# Changes to a nanobody against a bacterial thioredoxin family protein

The target is a bacterial thioredoxin family protein: MKVEVLGPGCKNCDDLYSNVLKAVEQAGLTGKVQVEKVEDIDYFIKMGVFSTPALVIDGQIVSTSRVLSADEVVEAFQGHGIC

The starting nanobody, numbered sequentially along its chain, is: EVQLVESGGGLVQPGGSLRLSCAASRFPFSDYNMYWVRQAPGKGLEWVSEISPDGRTRKYPDSVKGRFTISRDNAKNTLYLQMNSLRPEDTAVYYCAAMLVIYEYGDPVARLYRGQGTLVTVSS

Folding the sequences together gives this model.
């Protein structure tokens, strides 16, 4: 499972990234999930992301313009069929 | 606020051609990468083309490469898409777009600006 945090190098992007790492640990997914920060604006358009920060899981946009809490990110992992 | 207005869409038979135009205003058009994106019925947005500020670098996905040509006229603040050898799967609403970095509450945000779109229908 590949998790991407999209943004132009922003504090909200860093906060979302931190919450994703917390959610990975809370969900027991350490070592099962690859988490990356992406700052390439051309990539945002190609993915269909219209506003940042954005969370993308396995190529699917989960959220835009929001800093999800760790609990909200866990819910998103569950929605993508993570055991 | 950024303003983009697309035109030139219409009904065309397979194998036909159309030229789309986009009038840009209220931002320094010549300083930005510009994009065409499209939305087919029942589908998400698909990137169709990109052009650099000086017009020298142009990029296309494989689905349209060799058939579509992006260009710009910075003196007229206008973006173009020449579409040749059109296929039924090219049917979509086409949007002219720019991705700008703006600051909200002191934090940078990348945001896509696009127009209302222009409908291209490719049907026999």

However plausible they seem, all structures and binding effects described here are computed predictions, not measurements.

1. The predicted binding outcome for P108W, with the starting nanobody as the parent sequence, is a gain. In the binder's CDR3 loop, P108 rests against target P8 and C10, whereas the tryptophan only grazes them. Meanwhile, binder V101 comes to lie against target P8, so the benefit may be an indirect effect of how the loop settles. P108W joins the parent sequence.

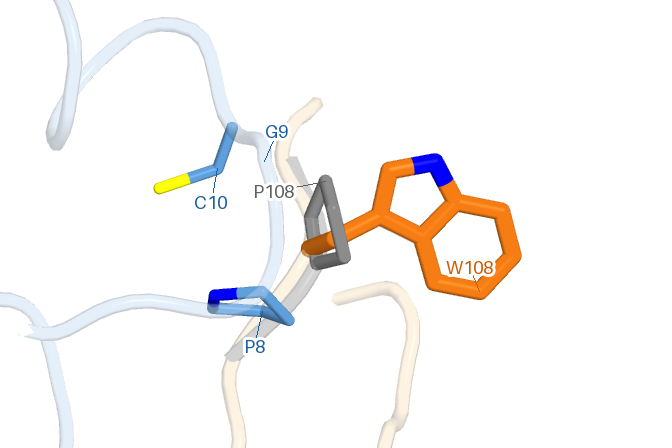
P108W beside target P8, G9 and C10, with the old side chain in gray, the new one in orange and the target's residues in blue. The close-ups each come from a single predicted structure, whose polar contacts are dashed; a bond that most other predictions lack is treated as absent in the text.

2. Put simply, L112M is predicted to make this binder stick to the target more tightly. At this CDR3 position, leucine and methionine both pack against target I45 and F50 and share a backbone hydrogen bond with F50. Binder A110 also gains packing against target T52. The flexible, unbranched methionine may fit this hydrophobic surface more comfortably, and it is carried forward.

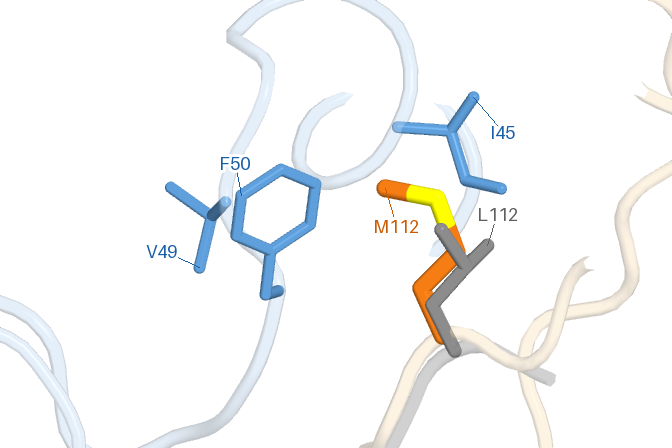
L112M with target I45, V49 and F50.

3. The A110G variant is expected to lose a great deal of affinity for the target. Binder A110, in CDR3, nestles against target P8, F44 and T52 while its backbone hydrogen-bonds to T52. Glycine keeps the hydrogen bonds but gives up the packing. The alanine methyl group probably fills a useful space, and glycine may also loosen the loop. Alanine stays.

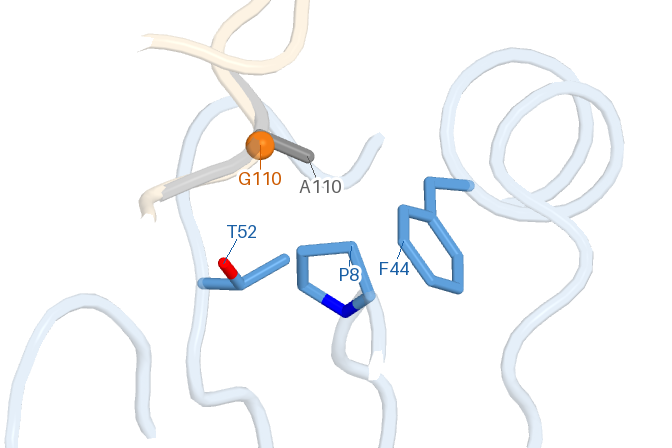
A110G with target P8, F44 and T52.

4. Judged against the parent sequence, Y35V confers diminished predicted binding. Binder Y35, in CDR1, hydrogen-bonds to target D42 and leans on target I45. Valine preserves only the I45 contact, and a salt bridge between binder E50 and target K46 also disappears. A purely nonpolar side chain may be a poor neighbor for these charged residues, and the change is dropped.

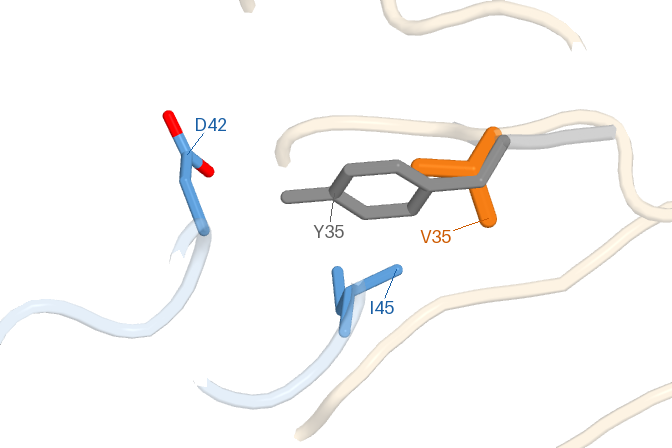
Y35V with target D42 and I45.

5. According to the prediction, the N33T variant binds the target about as well as the parent sequence. Binder N33, in CDR1, makes a hydrogen bond to target D42, while threonine has no lasting contact with the target. That bond apparently adds little, as often happens when water can satisfy the same groups. The parent sequence keeps N33.

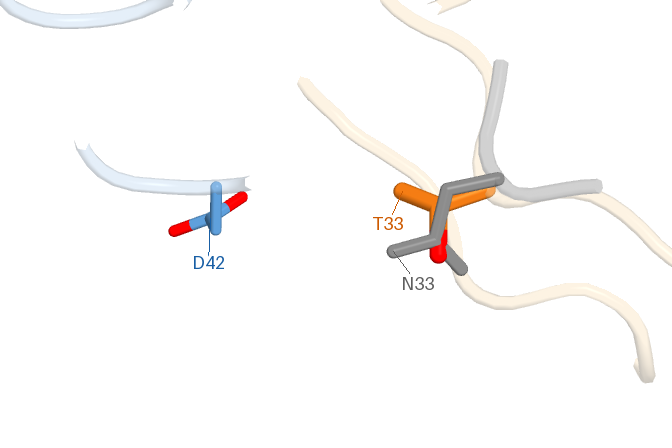
N33T with target D42.

6. The computed outcome for V109N, compared with the parent sequence, is a large loss of binding. Binder V109, in CDR3, lightly brushes target P8, S51 and T52, and asparagine is just as loosely in touch with P8, T52 and P53. These contacts do not explain so large an effect. One possibility is that the branched valine helps shape the loop. V109 is retained.

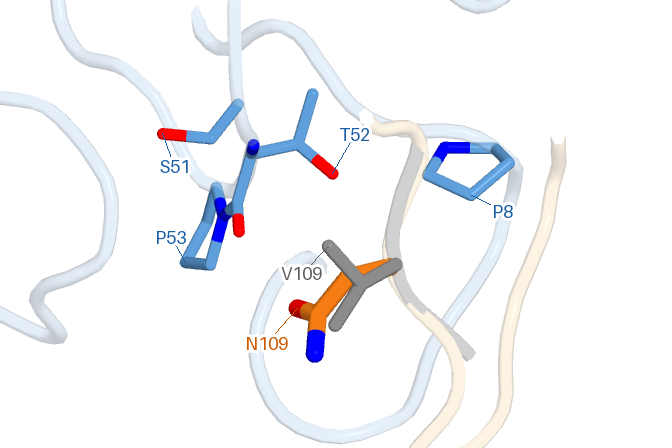
V109N with target P8, S51, T52 and P53.

7. In plain terms, Y35M makes the modelled binder hold the target less tightly. Methionine keeps this CDR1 position against target I45 but loses the hydrogen bond to target D42. Around it, binder W47 shifts from target K46 to I45, binder M99 reaches target F50, and a salt bridge from binder K59 to target D42 appears as the one from binder E50 to target K46 goes. The new contacts seem not to compensate for putting a nonpolar residue here, and Y35 stays.

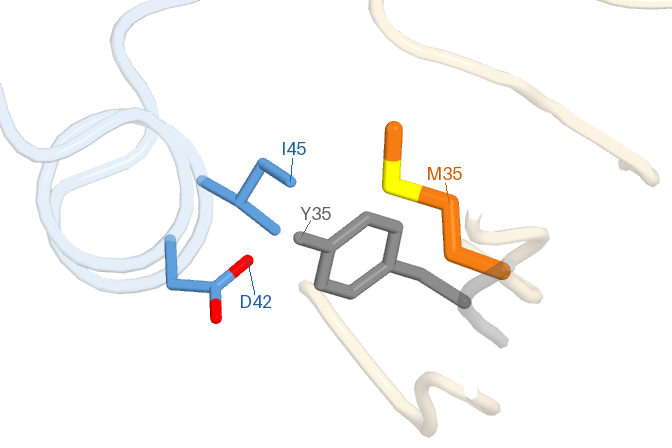
Y35M with target D42 and I45.

8. The D107N variant is predicted to lose much of its affinity. Binder D107, in CDR3, sits against target C10, K11 and N12, hydrogen-bonding to the backbone of K11 and N12 and to the N12 side chain. With asparagine, the binder cannot be placed reliably on the target. Since the two residues are nearly the same size, the likely difference is the carboxylate, which suits the backbone NH groups exposed at the start of a helix. D107 remains.

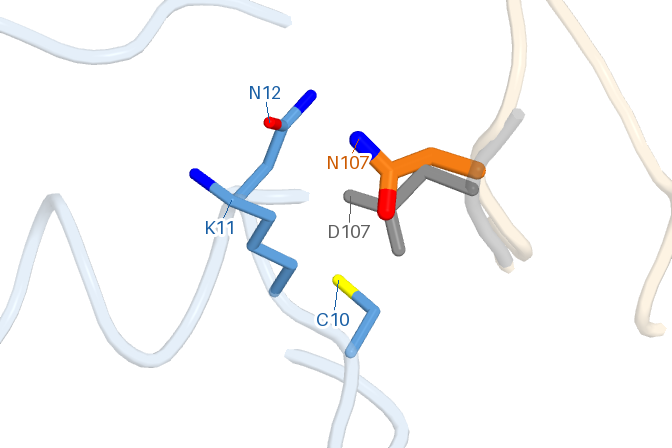
D107N with target C10, K11 and N12.

9. Relative to the parent sequence, V101Y confers greatly diminished binding in the prediction. Binder V101, in CDR3, lies against target P8. The tyrosine variant yields no trustworthy bound arrangement, so its contacts cannot be read. The ring may simply be too large for the space valine occupies, and the change is not kept.

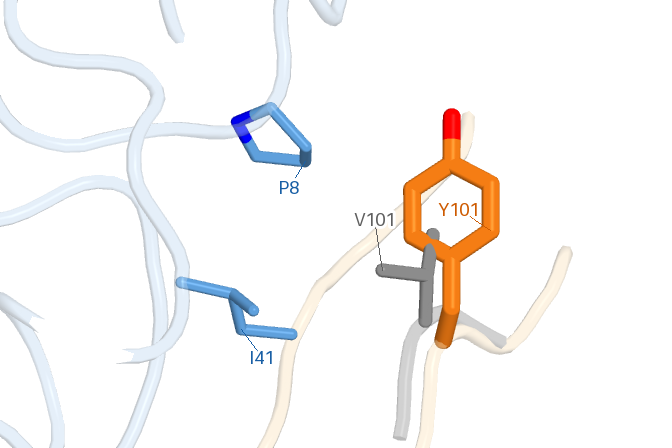
V101Y with target P8 and I41.

10. According to the prediction, the V109D variant binds far worse than the parent sequence. Where valine only skims target P8, S51 and T52, aspartate hydrogen-bonds to the backbone and side chain of T52. However, neighboring binder A110 loses its packing against that same residue. The new bonds may not repay the cost of stripping water from a charge and disturbing the loop. Valine stays.

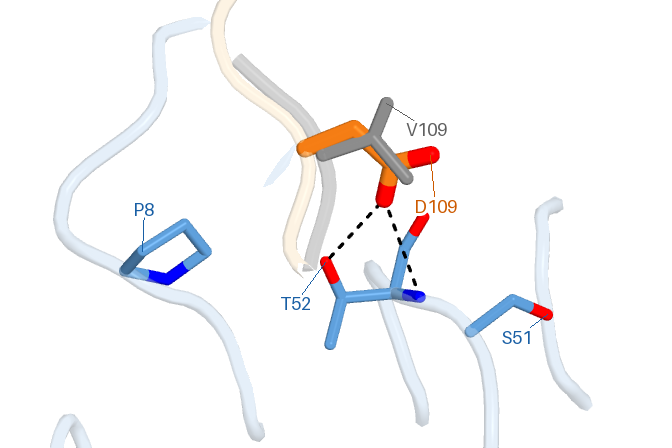
V109D with target P8, S51 and T52.

11. For D107M, the predicted binding outcome against the parent sequence is a heavy loss. The methionine side chain cannot reproduce aspartate's hydrogen bonds to target K11 and N12, and no dependable model of the complex emerges. This suggests that hydrophobic bulk is no substitute for the polar anchor beside target C10. The parent sequence is unchanged.

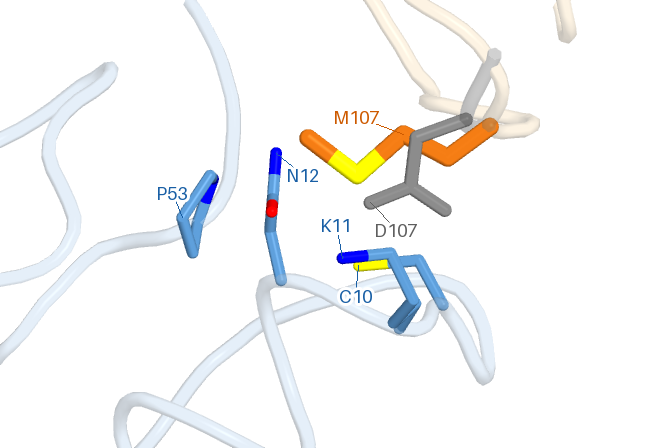
D107M, laid onto the earlier design's pose, with target C10, K11, N12 and P53.

12. Put simply, N33V is expected to leave this binder sticking to the target much as before. Like threonine, valine gives up the hydrogen bond to target D42 and finds no stable contact in its place. Together, the two variants suggest that this CDR1 position is tolerant. With nothing gained, N33 stays.

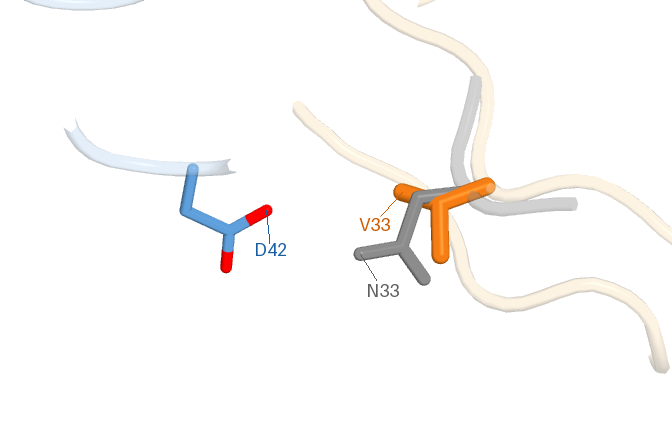
N33V with target D42.

13. The Y35N variant is predicted to gain affinity for the target. Asparagine still touches target I45 but lacks tyrosine's hydrogen bond to target D42, while binder N33 now packs against D42 and binder M99 against target F50. Valine and methionine lose the same bond and fare worse, so that bond alone does not decide the outcome. Nor does the M99 contact, which also appears with methionine. A small polar residue may best suit the charged surroundings while letting CDR1 settle closer. Y35N enters the parent sequence.

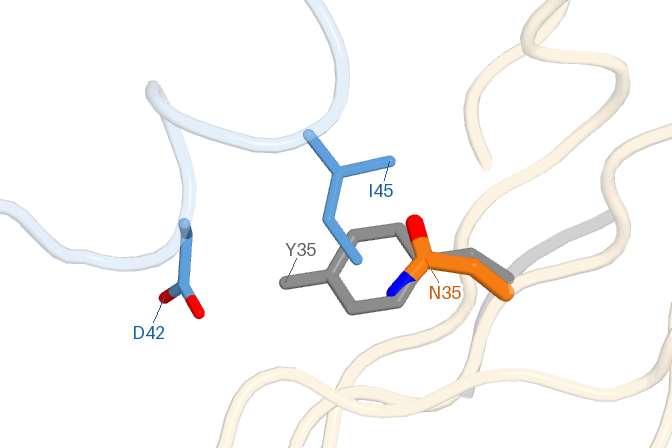
Y35N with target D42 and I45.

14. Judged against the updated parent sequence, V109Y confers weaker computed binding. Tyrosine makes only glancing contact with target P8 and T52, much as valine does with those residues and S51, so the contacts offer little explanation. With asparagine and aspartate also disfavored, a role for valine in the shape of CDR3 remains a reasonable inference. V109 is kept.

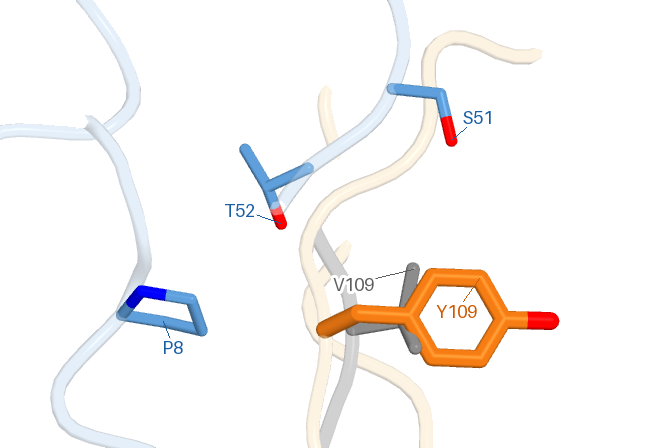
V109Y with target P8, S51 and T52.

15. As modelled, the D107F variant binds the target far worse than the parent sequence. Aspartate's contacts with target C10, K11 and N12 vanish, and the binder shifts, with phenylalanine lying against target V67. Binder N35 moves from target I45 to I41, and binder N33 lets go of target D42. Binder W47 now meets D42, and the backbone of binder W108 hydrogen-bonds to target N12. These replacements apparently cannot make up for the missing anchor, and D107 stays.

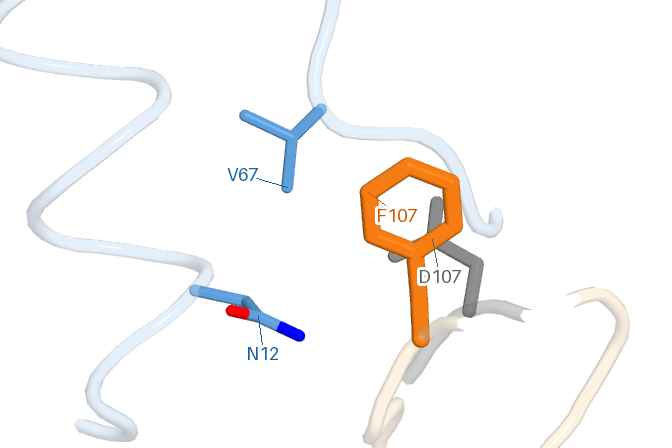
D107F, with the old binder laid onto the new pose, beside target N12 and V67.

16. The predicted outcome for M112Y, with the parent sequence as the point of comparison, is a large loss of binding. Tyrosine preserves this CDR3 position's packing against target I45 and F50 and its backbone hydrogen bond with F50. Binder A110 gains contact with target I41, while binder M99 loses target F50. These modest differences do not fully explain the result, though a rigid ring may crowd a site that accepts leucine and methionine. M112 remains.

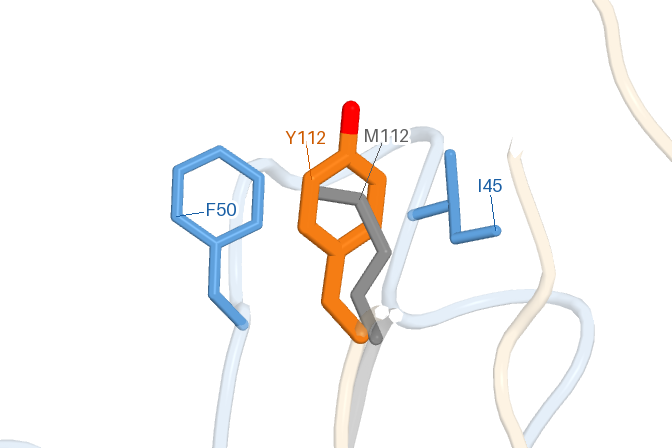
M112Y with target I45 and F50.

17. In short, E50D is predicted to make this binder grip the target more tightly. Binder E50, in CDR2, forms a salt bridge with target K46 but also lies near the negative charge of target D42. The shorter aspartate gives up the bridge and hardly reaches D42. The hydrogen bond from binder N33 to D42 goes too, as does a close approach between the positive charges of binder K59 and target K46. Relief of repulsion plausibly outweighs the lost attractions, and E50D is kept.

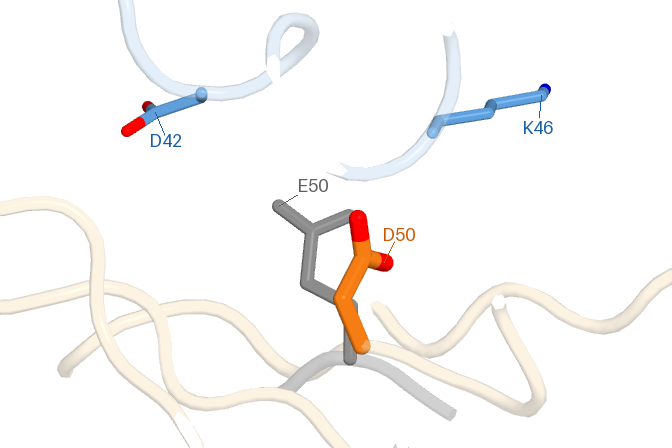
E50D with target D42 and K46.

The best design overall carries Y35N, E50D, P108W and L112M, and is predicted to bind far better than the starting nanobody, with a confidently modelled interface. Its sequence is: EVQLVESGGGLVQPGGSLRLSCAASRFPFSDYNMNWVRQAPGKGLEWVSDISPDGRTRKYPDSVKGRFTISRDNAKNTLYLQMNSLRPEDTAVYYCAAMLVIYEYGDWVARMYRGQGTLVTVSS

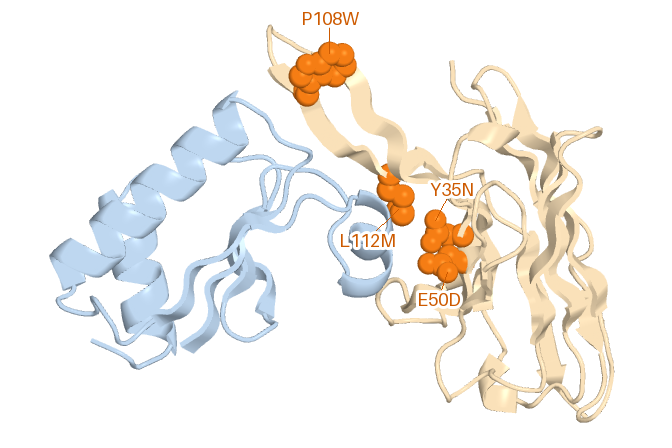
The whole final complex, with the target in pale blue, the binder in pale orange and the side chains that differ from the start as orange spheres.

Against this target, the predictions favor a binder whose CDR3 combines a polar anchor with closely fitted hydrophobic packing. The anchor is binder D107, which hydrogen-bonds to target K11 and N12, and even asparagine cannot replace it. The target surface formed by P8, I41, F44, I45 and F50 is covered by binder M99, V101, A110 and M112, with backbone hydrogen bonds to target F50 and T52. Among the residues tried in this loop, the predictions prefer compact valines at 101 and 109, alanine at 110, flexible methionine at 112, and tryptophan at 108 despite its light contact.

Near target D42 and K46, the predictions favor short polar side chains on the binder, namely asparagine at 35 and aspartate at 50, while position 33 accepts threonine or valine. Binder framework residues L45 and W47 touch target F50 and K46, respectively, but like M99 they are untested. The predictions argue against removing the carboxylate at binder position 107, placing tyrosine at 101, 109 or 112, introducing asparagine or aspartate at 109, trimming 110 to glycine, or putting a purely nonpolar side chain at 35.